The surface that this nanobody covered was made of several strands, a neighbouring helix and the loops around them, with valines and methionines lying among charged side chains. It belonged to a MOSC domain-containing protein from Dermacoccaceae. Every structure and every change in binding here came from a computer prediction, not a measurement.

The target sequence was: MTMRVVHLAIYPEKGAPGVDLSTVAVEQEGLAGDRRKKAAIHLVTMPDMDQDDPPRANIVVDTAGTDLESLVGQQLQLGTVTLGVTQRPSNCPGIYADVIRPGQVSVGDDIDVTAPDQTD

The nanobody started as: QVQLVESGGGSVQAGGSLRLSCAASGSTRFLKGMGWFRQAPGKEREGVAALRKSDGSTYYANSVKGRFTVSLDNAKNTVYLQMNSLKPEDTALYYCAAWVSELGLNENLKDPDYWGQGTQVTVSA

In the binder's CDR1 loop, F30 lay against target V6, H7, M46, M49 and V60, while S27 and R29 met the helix and adjacent D50. In CDR3, V100 touched target V6 and V107, D113 paired with target R4, and Y114 hydrogen-bonded to target D62. Framework Q1 reached target M46, P47, D62 and T63. All substitutions were in the binder, each made on the best design so far.

Round one tried S27N+F30I, replacing a serine that touched target M46 and hydrogen-bonded to D50, and the ring on the valine and methionine patch. The variant ranked lower and had no reliable placement. Isoleucine may have covered the patch poorly, though either change could have been responsible.

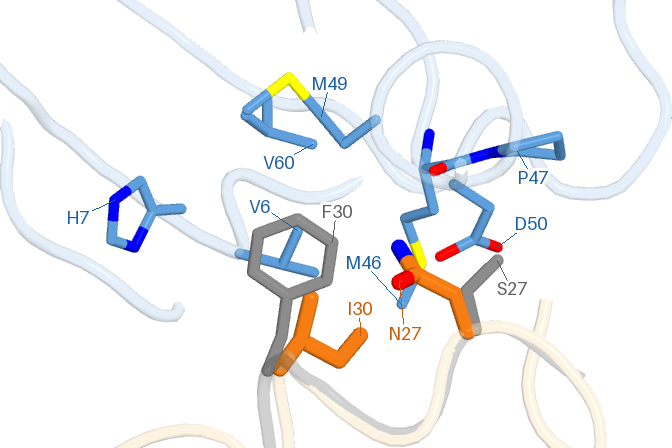
S27N+F30I overlaid on the earlier pose near target V6, M46 and D50, with old side chains gray, new ones orange and target residues blue. Throughout, dashed lines are the polar contacts of just the one model drawn; the text counts only contacts that most of the models share.

In round two, V100W enlarged the residue resting on target V6 and V107. Computed binding went down. The nanobody's position became uncertain, perhaps because tryptophan needed more room than this spot offered.

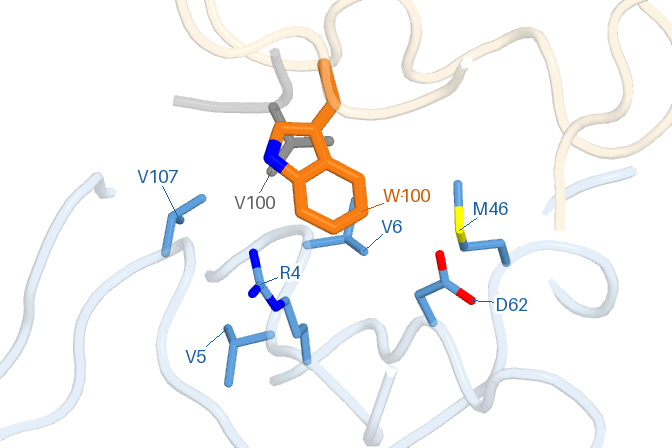
V100W beside target V6, M46 and V107.

Round three, F30Y+Y114L, added a hydroxyl to the ring on the hydrophobic patch and replaced the tyrosine bonded to target D62. The calculation disfavored it and gave no dependable pose. Leucine's side chain could not make that hydrogen bond, which was one possible cost.

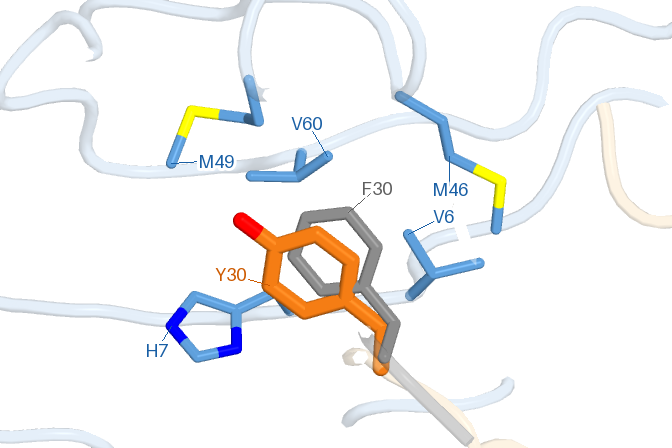
F30Y among target V6, H7, M46, M49 and V60.

Round four brought S27E+F30N to the binder's contacts with target D50 and the hydrophobic patch. The pair was predicted to weaken binding, and no clear arrangement emerged. Glutamate might have repelled D50, and asparagine was probably too polar for the patch.

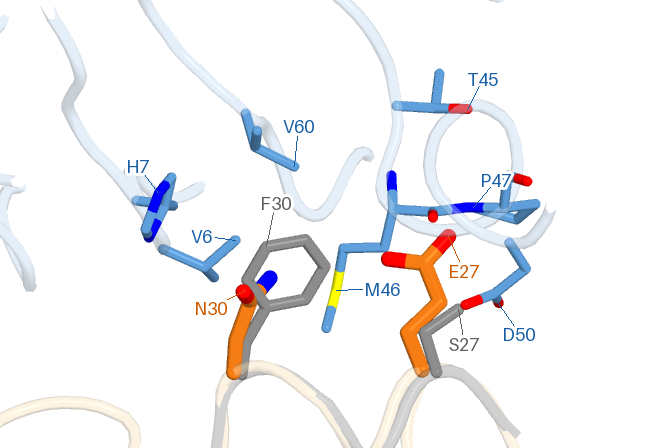
S27E+F30N overlaid on the earlier pose near target V6, M46 and D50.

With F30I+Y114N, round five exchanged the rings lying on the patch and on target D62. This ranked lower, without a trustworthy pose. Lost aromatic packing at either site was a plausible cause.

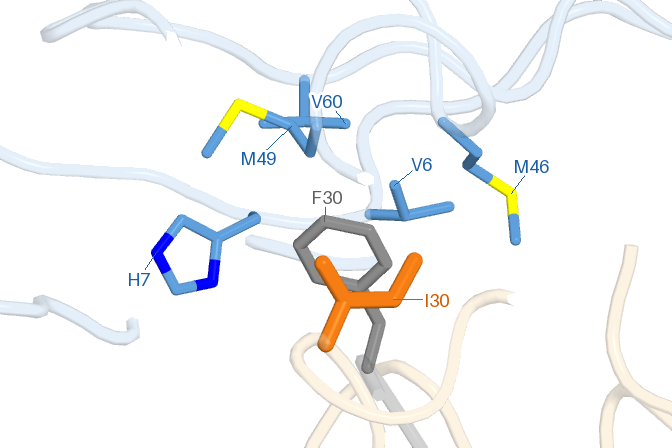
F30I facing target V6, H7, M46, M49 and V60.

Round six tested S101N, at a serine that only grazed target V107. Computed binding was essentially unchanged, so the starting design stayed. Asparagine leaned on V107 and hydrogen-bonded to its backbone, but that bond may only have repaid the cost of shedding water.

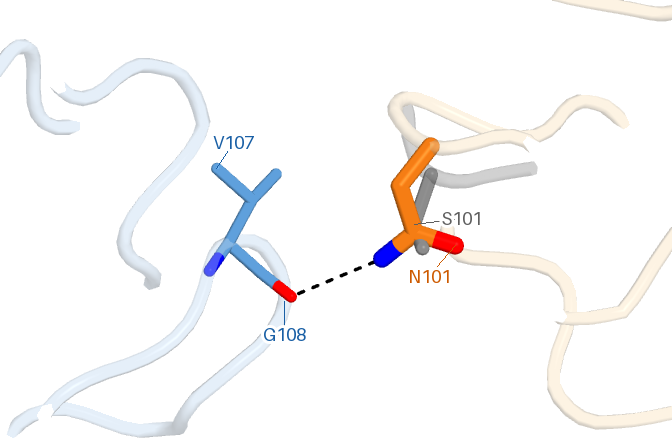
S101N next to target V107 and G108.

In round seven, S27T+R29L altered the serine bonded to target D50 and the arginine that lay on target M49 and bonded to its backbone. The pair was disfavored, and its docking was uncertain. Leucine lacked arginine's hydrogen-bond donors, and threonine's extra methyl may have crowded the helix.

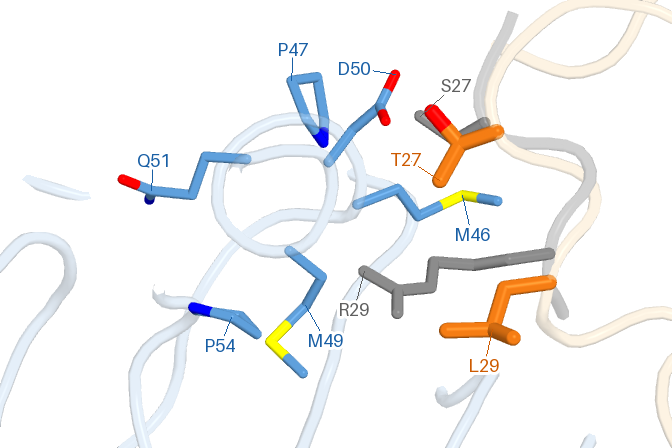
S27T+R29L near target M46, M49 and D50.

Round eight combined S101L+D113E, at the light contact with target V107 and the salt bridge to target R4. It ranked higher and became the best design so far. Glutamate kept the bridge and leucine settled against target V6 and G108, although binder V100 lost touch with target V107. Added nonpolar contact probably helped, but neither substitution was tested alone.

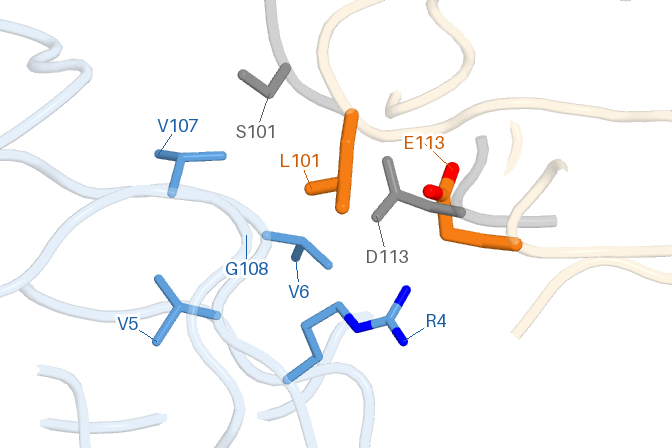
S101L+D113E with target R4, V6, V107 and G108.

Round nine, N106E+E113F, changed an asparagine with no lasting target contact and the glutamate paired with target R4. Computed binding went up sharply, and both substitutions were carried forward. F113 made a backbone hydrogen bond with target R4 and lay across R4, V5, V6 and G108. Binder L101 left target G108 and gained S22 and V107. Burying a ring here seemed worth more than an exposed salt bridge, although E106, still without a steady contact, may also have contributed.

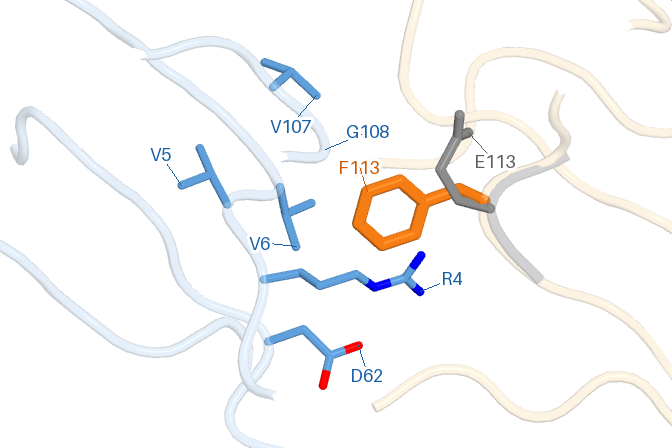
E113F near target R4, V5, V6 and G108, with the old binder overlaid on the new pose.

In round ten, V100K put a charge where valine touched target V6. It ranked far lower and could not be placed reliably. Together with the tryptophan result, this suggested a site suited to something both small and nonpolar.

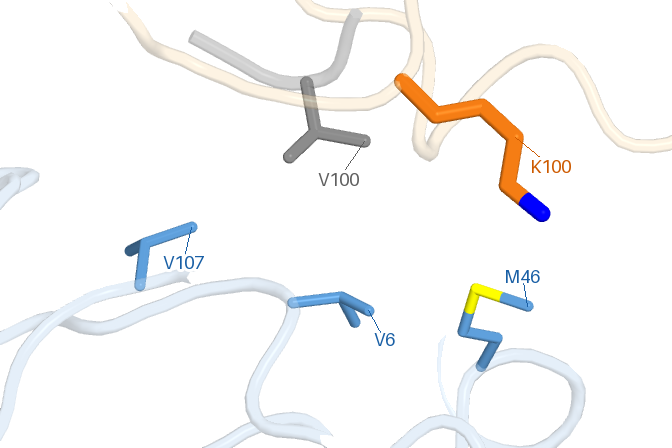
V100K beside target V6, M46 and V107.

Round eleven tried R29G+F30Y. The arginine held target M49 and by now formed a salt bridge with D50, while the phenylalanine covered the hydrophobic patch. The pair was predicted to weaken binding. Tyrosine kept the ring's partners, whereas glycine made no lasting contact. That pointed toward the missing arginine, without excluding a penalty for the hydroxyl.

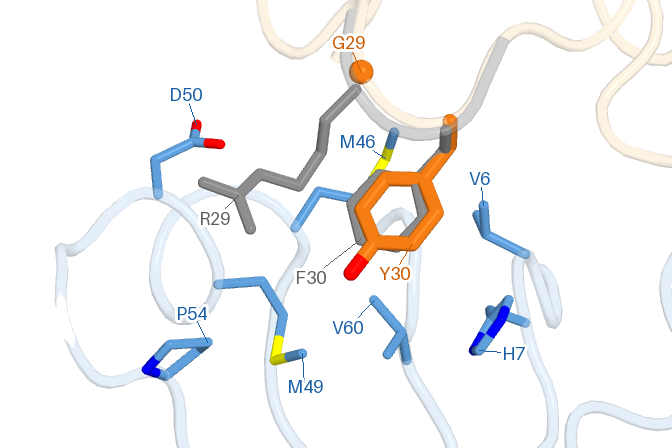
R29G+F30Y near target V6, M46, M49 and D50.

Round twelve, R29L+V100E, replaced that same arginine and the valine on target V6. The calculation strongly disfavored it, leaving the pose unresolved. Like lysine, glutamate probably sat poorly against a hydrophobic surface, and losing the arginine's polar bonds may have added to the cost.

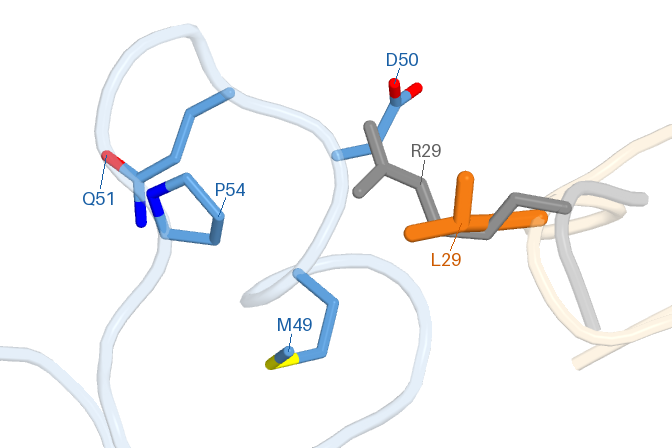
R29L alongside target M49, D50, Q51 and P54.

Round thirteen applied S27N+F30I to the newer design, again changing the contacts with target D50 and the patch. Computed binding fell steeply, with no credible placement. Apparently the remodelled CDR3 could not make up for these CDR1 changes.

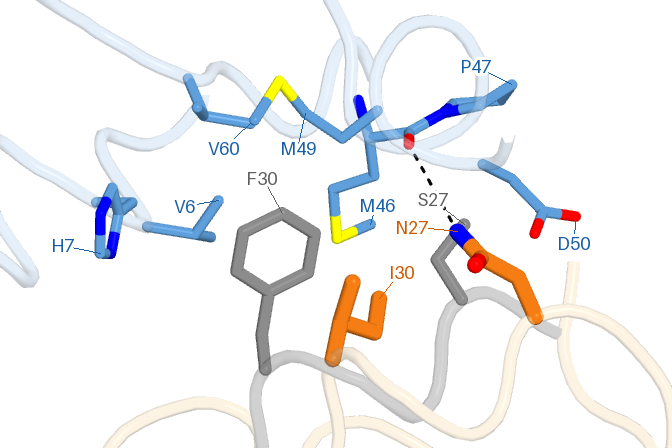
S27N+F30I near target V6, H7, M46 and D50.

In round fourteen, Y114H alone changed the residue hydrogen-bonded to target D62. The variant ranked far lower, and its pose was uncertain. Histidine could donate a hydrogen bond in principle, but may have lacked tyrosine's reach, as may the earlier asparagine.

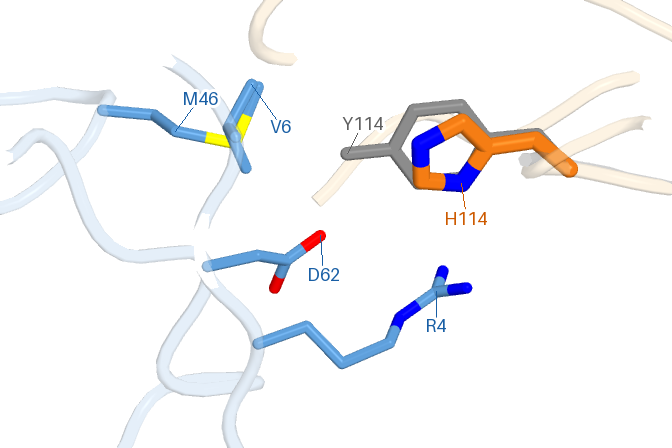
Y114H overlaid on the earlier pose near target R4, V6, M46 and D62.

Round fifteen, S27T+F113Y, added a methyl beside target M46 and D50 and a hydroxyl to the ring lying along target R4 to V6. It was predicted to weaken binding greatly. No dependable contacts remained to explain this, though either site may have been too snug for the addition.

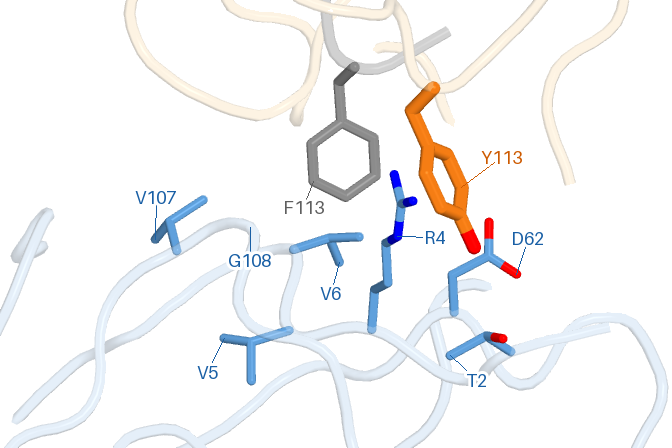
F113Y with target R4, V5, V6 and G108.

Round sixteen used F113L+Y114T to replace that same ring and its neighbour bonded to target D62. Computed binding dropped a long way. Leucine touched D62 instead of the strand around target V5, threonine had no steady partner, and binder L101 lost target S22. The smaller side chains seemed unable to span the same surface.

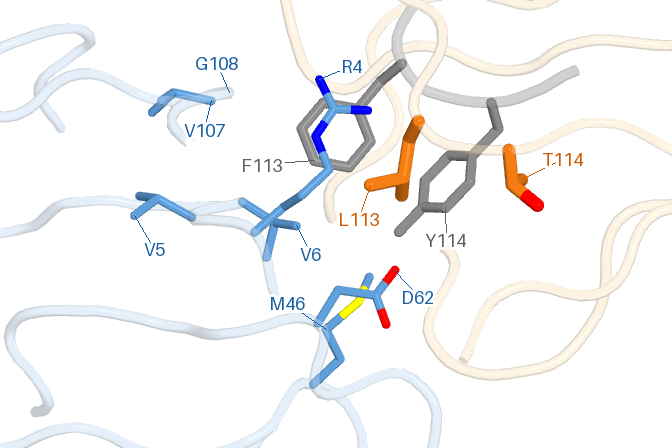
F113L+Y114T near target R4, V6, D62 and G108.

In round seventeen, S27F+F30D placed a ring at the hydrogen bond to target D50 and an acid on the hydrophobic patch. This was heavily disfavored and yielded no convincing pose. Both side chains were plausibly mismatched to their surroundings.

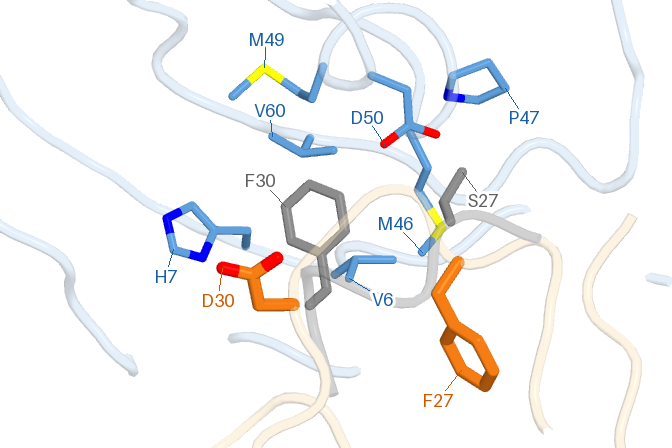
S27F+F30D overlaid on the earlier pose near target M46, M49 and D50.

Round eighteen tried G104N, at a CDR3 glycine with no persistent target contact. It ranked higher and was kept. Asparagine made no steady contact either, but binder Y114 regained its packing against target D62. The contacts did not fully explain the gain, which may have come from a less flexible loop.

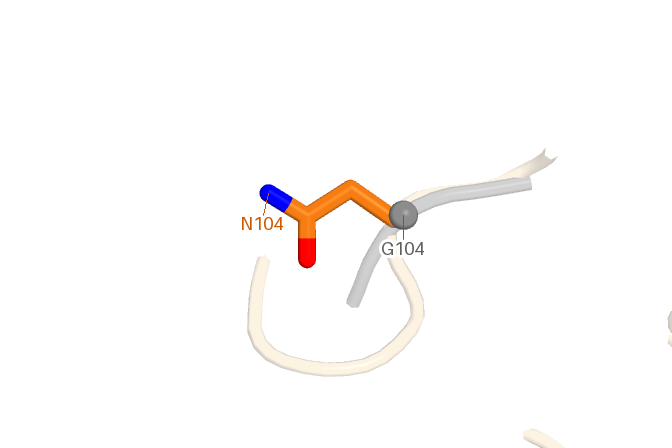
G104N, with no target residue near enough to be drawn.

The best design overall carried S101L+G104N+N106E+D113F and ranked far above the start, with a confidently predicted interface.

Its sequence was: QVQLVESGGGSVQAGGSLRLSCAASGSTRFLKGMGWFRQAPGKEREGVAALRKSDGSTYYANSVKGRFTVSLDNAKNTVYLQMNSLKPEDTALYYCAAWVLELNLEENLKDPFYWGQGTQVTVSA

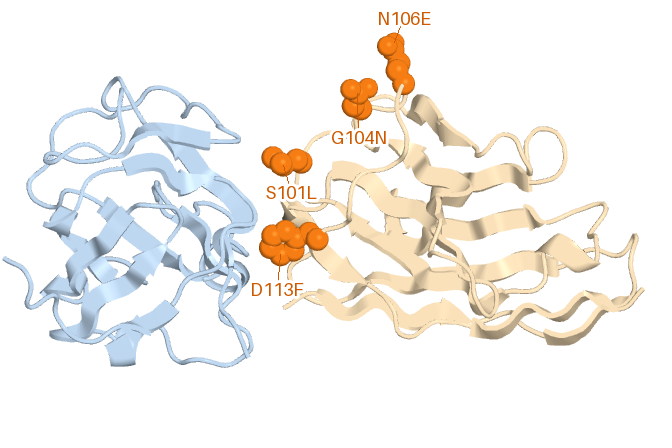
The final complex, with the target pale blue, the binder pale orange and side chains that differ from the start as orange spheres.

So what did this target want from a binder? The predictions favored a hydrophobic centre, with binder F30 on the patch around target V6 and M46, a compact V100 on target V6, and F113 along target R4 to V6 in place of an acid. Binder L101 extended that cover to target S22 and V107. Around the edge they favored polar partners: binder S27 for target D50, R29 for the target's M49 backbone, and Y114 for target D62, alongside the binder's Q1, which was never varied. They also favored asparagine at binder position 104, away from direct contact.

They disfavored bulk or charge at binder position 100 and a shorter side chain at 114. Every variant that replaced binder S27, R29, F30 or F113 also ranked lower, although those substitutions always came in pairs, so their individual costs remained uncertain.